Reshaping a nanobody interface on a YkgJ family protein

A protein surface that mixes loops and helices sets a binder a problem of chemical matching. Nonpolar groups, backbone amides and charged side chains lie close together, and any of them that loses contact with water needs a suitable partner in return. The surface here belongs to a YkgJ family cysteine cluster protein from Polyangiales, possibly a single domain of it, and the binder is a 117-residue nanobody. All complexes are computer models, and the binding outcomes are predictions drawn from them, not measurements.

Target sequence: MRDAELTTLCQSCGLCCDGSLFGRVPLLPAEVPLARKHRLHVVASGSAMEQPCAALADDDGNRTCTAYEDRPAACGAFDCVLLARHRSEGGPLAPRLEAVRRVRALLATVEASGLRSGSDYDELVQRIAADFARA

Starting nanobody: QVQLVESGGGLVQPGGSLRLSCAASRSILSFSDAGWYRQAPGKERESVASHMVFGFTIYADSVKGRFTISRDNAKNTVYLQMNSLKPEDTAVYYCTTYRRSTNRDSWGQGTQVTVSS

Structure prediction before any mutation:
Amino acid sequence: MRDAELTTLCQSCGLCCDGSLFGRVPLLPAEVPLARKHRLHVVASGSAMEQPCAALADDDGNRTCTAYEDRPAACGAFDCVLLARHRSEGGPLAPRLEAVRRVRALLATVEASGLRSGSDYDELVQRIAADFARA
Amino acid sequence: QVQLVESGGGLVQPGGSLRLSCAASRSILSFSDAGWYRQAPGKERESVASHMVFGFTIYADSVKGRFTISRDNAKNTVYLQMNSLKPEDTAVYYCTTYRRSTNRDSWGQGTQVTVSS
Repeated sequence: MRDAELTTLCQSCGLCCDGSLFGRVPLLPAEVPLARKHRLHVVASGSAMEQPCAALADDDGNRTCTAYEDRPAACGAFDCVLLARHRSEGGPLAPRLEAVRRVRALLATVEASGLRSGSDYDELVQRIAADFARA
Repeated sequence: QVQLVESGGGLVQPGGSLRLSCAASRSILSFSDAGWYRQAPGKERESVASHMVFGFTIYADSVKGRFTISRDNAKNTVYLQMNSLKPEDTAVYYCTTYRRSTNRDSWGQGTQVTVSS
């Protein structure tokens, strides 16, 4: 039951993969060939891959990873505050989905205005994490 | 532009410990991913440990359980505690940071770690 709700939250969100929270994901050396096989955007040094992640599919708000079984270790190590809280406390699901919708709407406005850079954006990202911790 | 200065490298016997420090020139670590990479002679640079924004960490399999990355945002410093050192840990260790809002990374000059019996 809780696993299905965690999947719903994650697939409704996608912020950890779409460049909103992270610009890069570190890669271990052994992960680079597989990342390239999946056409992820590995930086020239091989030390990281760029976001938005090329394996992020968005099917009408349902966000999935097309390379899920071959994810870099960093993708599995990230313990999203929203998911961690839902895992430890249980529901309710609806308020957390609403927090996701609210944040995504805000970020769409910010992106349309060309404002996804600078220290104001750094502060916005920290506020997003705080909102998720309270949902 | 952020400048990074590593310290704490040196010569140590197998089984010994070292603590690397990386001082950042500006108070921006709370918004940055930080990491340690290393490069041995004739080998490619490899990720050793990363301490990402929001506090999660990633380690190369070869150092898990022996190395610990940490940061002190008040001191603008990233640390790498290296325990149970082995000869294969011999390398130049580089501190790095990446800040998403500028899409810029910074690299230190490196500090030599030599593990020799």

Residues are numbered sequentially along each chain, not by an antibody scheme. At the outset, the nanobody's CDR2 lies against target F22, P26 and F78, while its CDR3 reaches target G19 to R24 and S117 to D122. Each mutant is built on and compared with the best design so far, called the template. All substitutions are in the nanobody.

1. S30K in CDR1 is combined with S101Y in CDR3. Of the two, template and mutant, the template is the better predicted binder. Its S101 fits against target S117 and G118 and hydrogen-bonds to G118 and D122, whereas its S30 only grazes target Q126. The mutant cannot be placed reliably on the target. A tyrosine ring may be too large for the serine's niche, but the lysine could also be responsible.

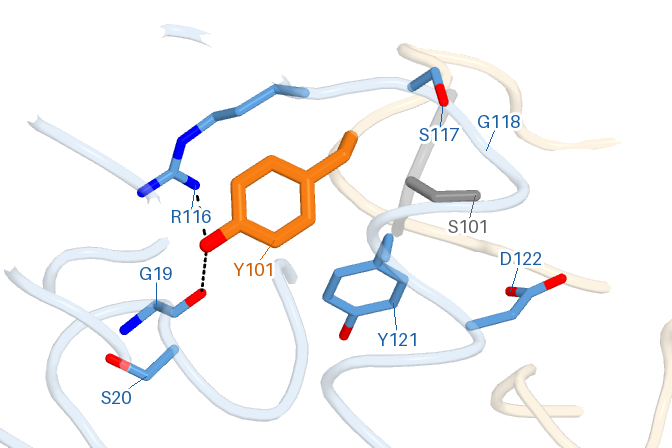
S101Y near target S117, G118 and D122, with the old side chain gray, the new one orange and target residues blue. Throughout, dashed lines are the polar contacts of just the one model drawn; some don't hold up in repeat predictions, and the text doesn't count them.

2. With D33Q in CDR1, predicted binding strength is higher than for the template. The aspartate scarcely reaches target R24. Glutamine lies against target F22 and R24 and hydrogen-bonds to the backbone of G23 and R24. Its amide can donate hydrogen bonds as well as accept them, which probably suits exposed backbone better than a carboxylate does. D33Q enters the template.

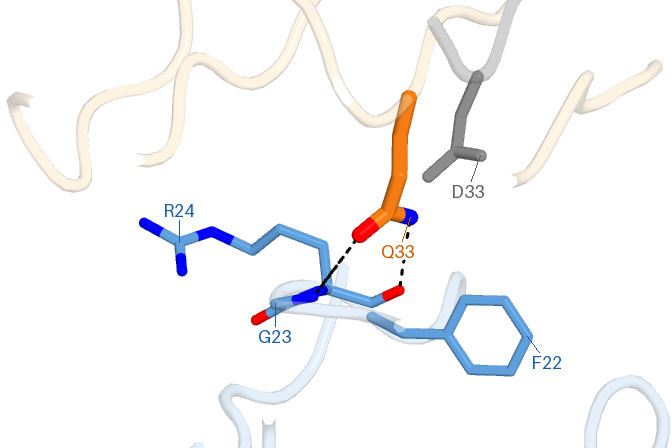
D33Q beside target F22, G23 and R24.

3. When R100Y and R104Q are both present in CDR3, the hold on the target is expected to loosen. Binder R100 hydrogen-bonds to the backbone of target G19 and touches Y121, but lies near the like charge of R116. Tyrosine keeps the G19 bond and adds one to R116, although it loses the Y121 contact. Position 104 makes no lasting contact in either form. Removing an apparent repulsion is therefore not enough, and the contacts do not clearly explain the decline.

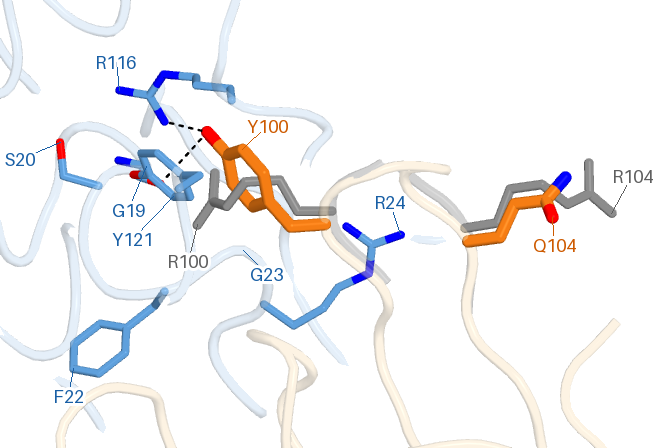
R100Y and R104Q, with target G19, R24, R116 and Y121.

4. For S30T with R100V, predicted affinity is improved. Valine gives up the bond to target G19, removes the positive charge near R116 and settles against L21 and Y121. Threonine rests on target D122, which serine only brushed, and nearby binder S32 gains a hydrogen bond to the backbone of target L21. A compact nonpolar group plausibly suits the L21 and Y121 patch, though this mutant cannot divide the credit. Both substitutions are carried forward.

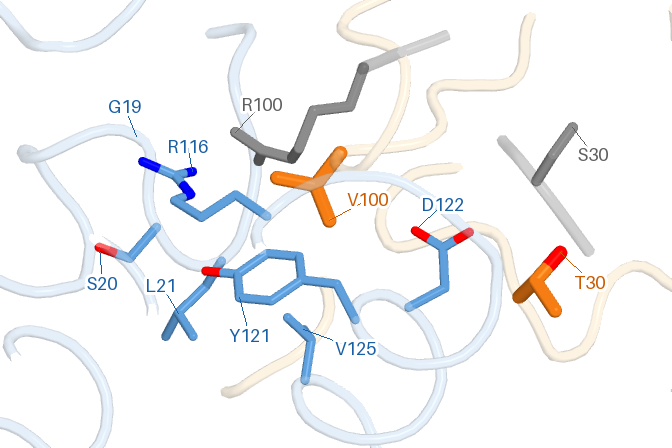
R100V and S30T, with target L21, R116, Y121 and D122.

5. The pairing of T30K with V53F in CDR2 is a computed loss for binding. Phenylalanine touches the same target residues as valine, L21, F22 and V125, so its bulk reaches nothing new. Position 30 exchanges its contact with target D122 for a backbone hydrogen bond to Q126, and the lysine forms no salt bridge. Binder L29 and S32 lose their hydrogen bonds to the target, suggesting that one or both larger side chains disturb CDR1.

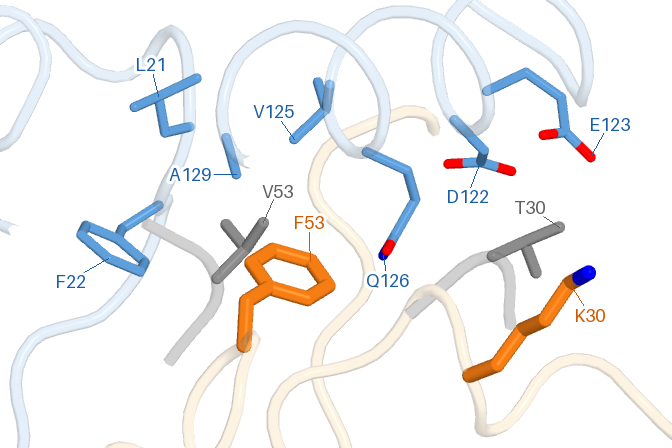
V53F and T30K, with target L21, F22, D122, V125 and Q126.

6. The S32D mutant has a far lower predicted affinity than the template. Binder S32 hydrogen-bonds to the backbone of target L21 and lies against F22. With aspartate there, no dependable model of the complex emerges. The likely difficulty is that a small hydroxyl donor gives way to a charged group, which is costly to bury beside nonpolar residues.

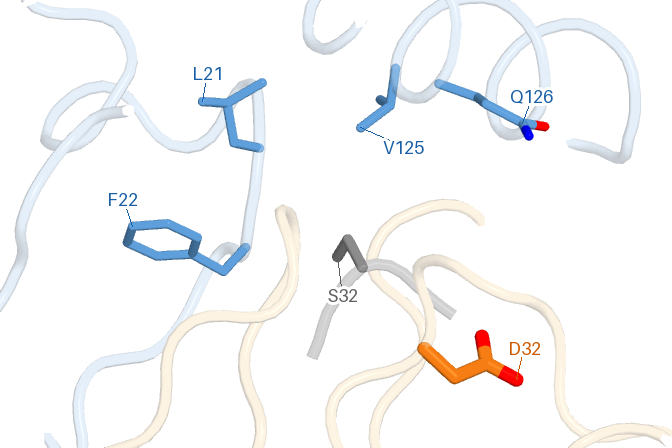
S32D near target L21, F22, V125 and Q126.

7. Between the template and a mutant carrying Q33E and V100L, the prediction strongly favors the template. Glutamate loses the glutamine's hydrogen bonds to the backbone of target G23 and R24, and only skims R24 and P26. Leucine keeps the valine's contacts with target L21 and Y121 and adds F22. The lost amide is the more obvious suspect, although leucine is not tested separately.

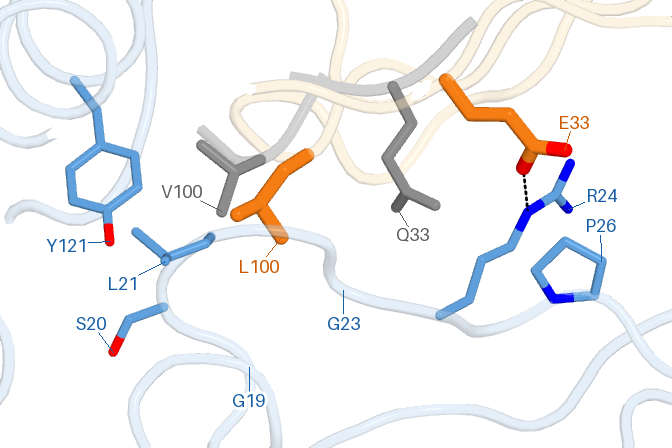
V100L and Q33E, with target L21, G23, R24, P26 and Y121.

8. With T30V and S101T together, computed binding strength falls far below the template's. Binder T30 rests on target D122, while S101 nestles against S117, G118 and Y121 and hydrogen-bonds to G118 and D122. The mutant yields no trustworthy binding arrangement. Even one added methyl group may crowd position 101, which would agree with mutant 1, but position 30 changes in both cases and could be the cause.

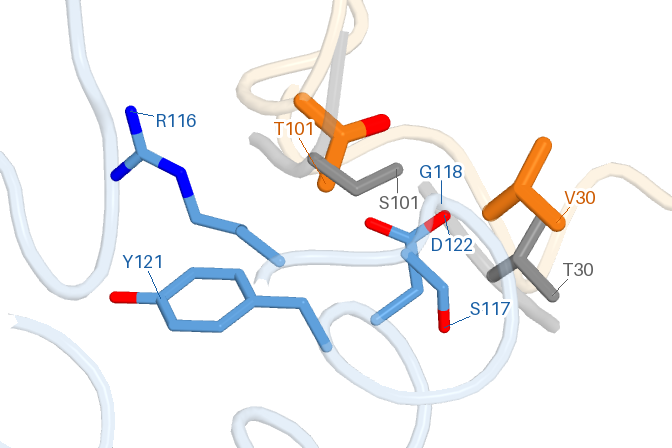
S101T and T30V, with target S117, G118, Y121 and D122.

9. Given M52W and F54T in CDR2, the nanobody's grip is predicted to tighten. Tryptophan retains the methionine's contacts with target F22 and F78 and extends to V25. Threonine keeps only target A129, giving up the phenylalanine's contacts with L21, C80, I128 and F132. The broad indole ring may outweigh that loss, or the smaller residue may let the loop seat better. Both substitutions join the template.

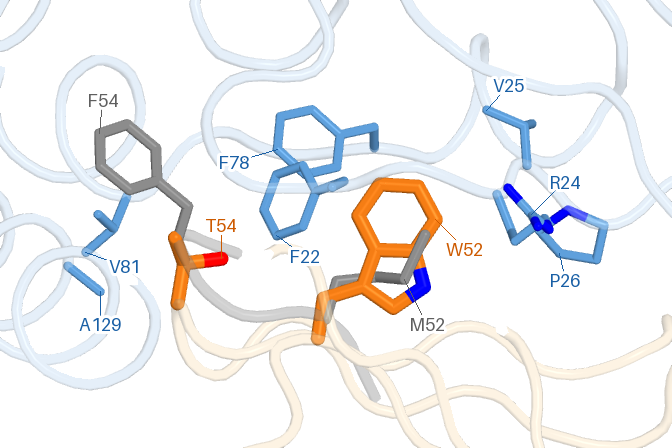
F54T and M52W, with target F22, V25, F78 and A129.

10. For Q33E with R104Q, modelled affinity is severely compromised. Glutamate again forfeits the backbone hydrogen bonds to target G23 and R24, while position 104 surrenders only a glancing contact with R24. Q33E now accompanies a large decline with two different partners. Since glutamate and glutamine are nearly the same size, the inference is that this position needs the neutral amide, even beside a positively charged arginine.

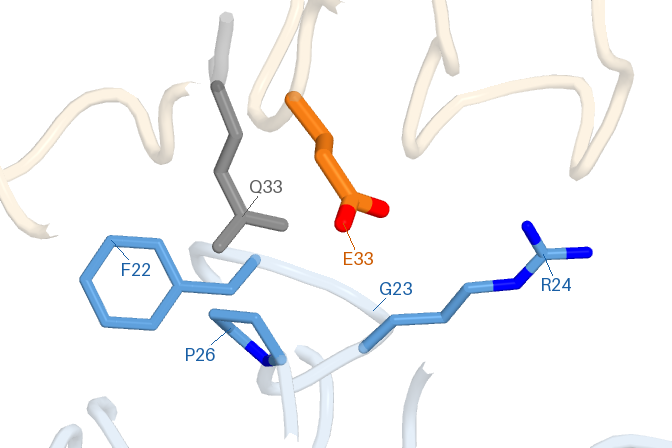
Q33E beside target F22, G23, R24 and P26.

11. The CDR2 substitution I58Y is a predicted gain for binding. Isoleucine touches target A74 and A77. Tyrosine keeps A74 and trades A77 for P26, and binder W52 now also reaches target P26. Aromatic rings often stack well on proline, but several neighboring contacts shift too, so the benefit may not come from the ring itself. Y58 is retained.

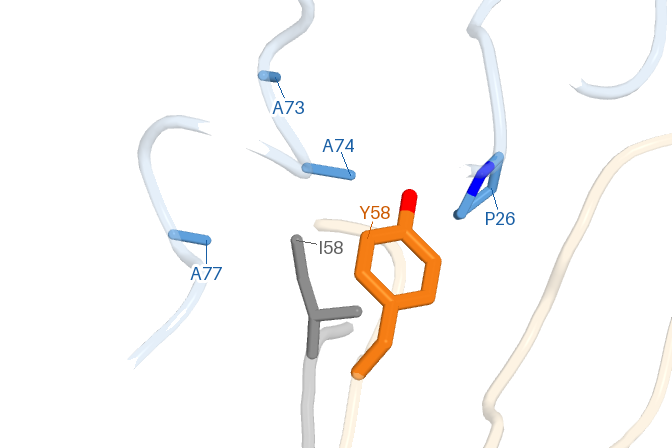
I58Y among target P26, A73, A74 and A77.

12. The V100Y mutant is expected to bind much more weakly than the template. Valine sits against target L21, Y121 and V125. Tyrosine keeps Y121 but reaches toward G19, S20 and R116, hydrogen-bonding to R116 and the G19 backbone, while binder S32 loses its bond to target L21. These new polar contacts apparently cannot replace a close nonpolar fit, a reading consistent with mutant 3.

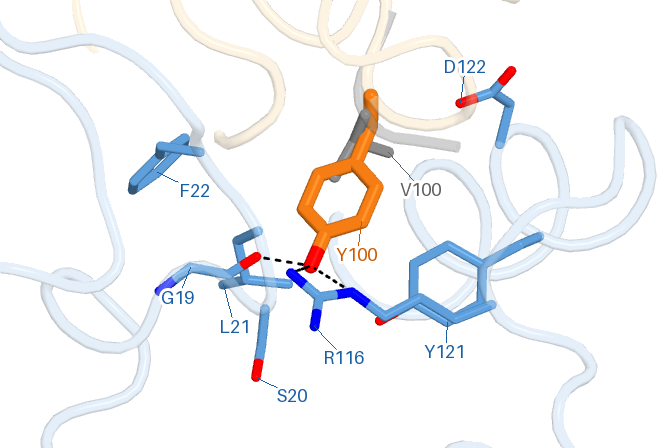
V100Y near target G19, S20, L21, R116 and Y121.

13. Comparing the template with a mutant bearing T30S and W52N, the models favor the template. Threonine and serine at position 30 both make only marginal contact with target D122. Tryptophan spans target F22, P26 and F78, whereas asparagine reaches only F22. Reduced coverage of this nonpolar patch is the likelier cause.

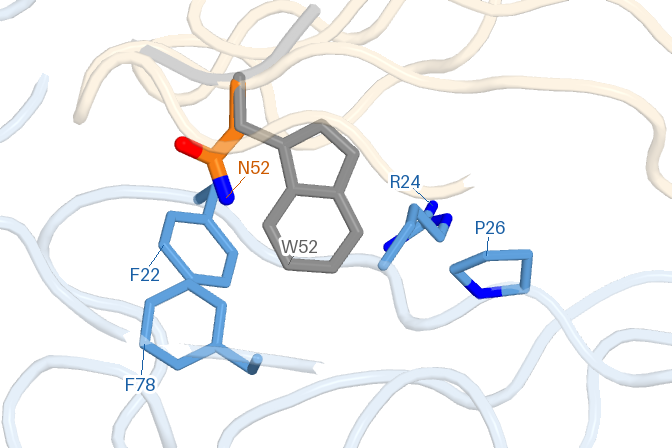
W52N with target F22, R24, P26 and F78.

14. With L29P in CDR1 and Y58K, predicted binding strength drops sharply. Proline, which has no backbone NH, touches target D122 and loses the leucine's backbone hydrogen bond to Q126. Lysine leaves target P26 and A74 to contact L28 and hydrogen-bond to the backbone of L27 and S47. The nanobody shifts on the target, and its S32 and Q33 both lose contact with target F22. Either substitution could drive this displacement.

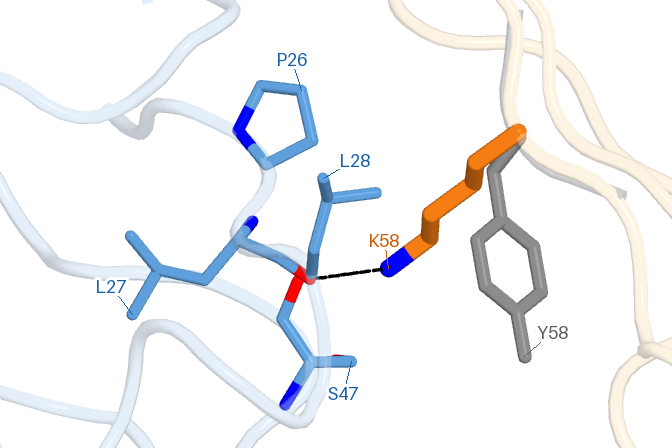
Y58K near target P26, L27, L28 and S47, with the old binder superimposed on the new pose.

15. When T30S is made alone, the hold on the target is predicted to stay about the same, and the template keeps T30. Both side chains merely brush target D122, so the methyl group seems to matter little. This points to W52N as the cause of the decline in mutant 13. It also suggests, less directly because the template has changed, that R100V supplies the gain in mutant 4.

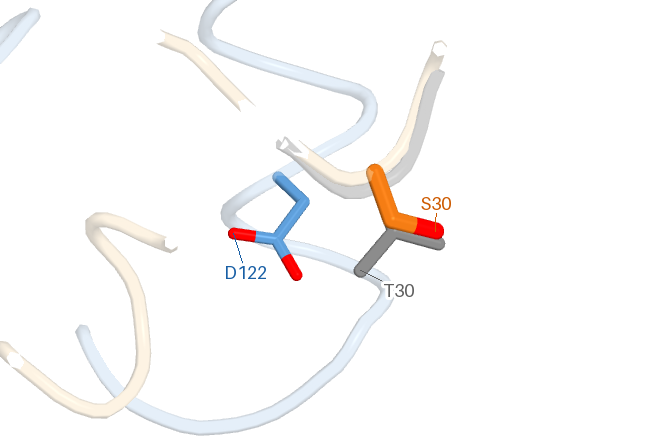
T30S beside target D122.

16. For Y58N, computed affinity is essentially unaltered, and Y58 stays. Asparagine keeps contact with target A74, but both it and binder W52 lose touch with target P26. Meanwhile, binder V53 gains contacts with target F22 and A129, which may compensate. An aromatic ring is thus not essential at position 58, and stacking on proline cannot be the whole explanation of mutant 11.

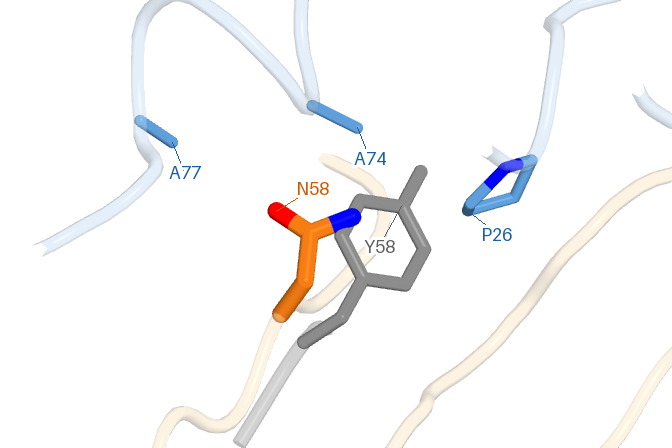
Y58N near target P26, A74 and A77.

17. The combination of F56E and Y58W in CDR2 is a modelled gain for binding. Phenylalanine lies on target A77, F78 and D79. Glutamate keeps F78, reaches C80 and V81, and hydrogen-bonds to the V81 backbone, presumably at its NH. Tryptophan preserves the tyrosine's contacts with target P26 and A74 and adds L28 and A73. Either the new hydrogen bond or the wider coverage could account for the gain, and both substitutions are kept.

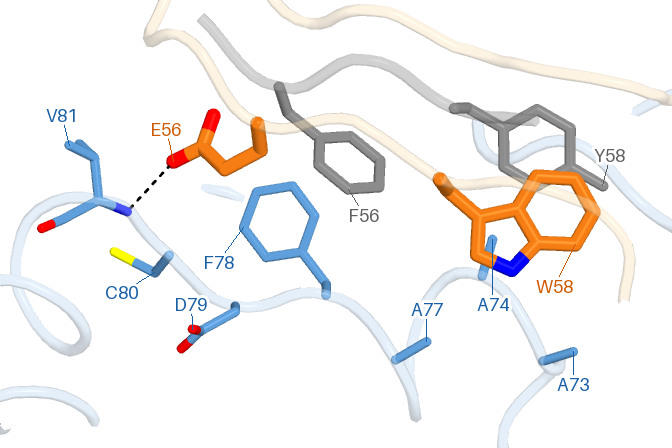
F56E and Y58W, with target A73, A74, F78, C80 and V81.

Mutant 17 is the best design overall. It differs from the start by S30T, D33Q, M52W, F54T, F56E, I58W and R100V, is predicted to bind far better, and has a confidently modelled interface.

Final nanobody: QVQLVESGGGLVQPGGSLRLSCAASRSILTFSQAGWYRQAPGKERESVASHWVTGETWYADSVKGRFTISRDNAKNTVYLQMNSLKPEDTAVYYCTTYRVSTNRDSWGQGTQVTVSS

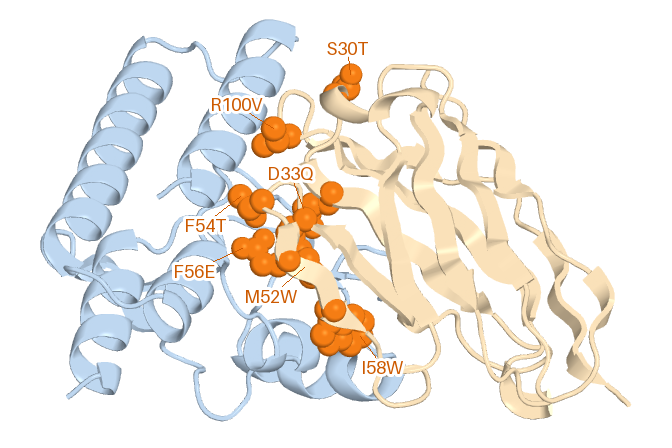
The whole final complex, with the target pale blue, the binder pale orange and side chains that differ from the start as orange spheres.

The predictions favor a binder that matches both the backbone and the nonpolar faces of the target's L21 to P26 segment. The best-supported choices are a neutral amide at binder position 33 for the G23 and R24 backbone, a small hydroxyl at 32 for the L21 backbone, a compact nonpolar side chain at 100 for L21, Y121 and V125, and a broad aromatic at 52 for F22, P26 and F78. Glutamate at 56 and tryptophan at 58 are favored as a pair, although 58 also tolerates asparagine. Serine at 101 appears worth preserving for its fit against target G118 and D122, while 30 accepts serine or threonine. The untested salt bridges from binder R99 to target D122 and from binder D105 to target R24 are present in both the starting and final models.

The predictions disfavor acidic side chains at binder positions 32 and 33, tyrosine at 100 and asparagine at 52. Enlarging residue 53 or 101, or introducing proline at 29 or lysine at 58, also warrants caution, although each of these is seen only alongside another substitution.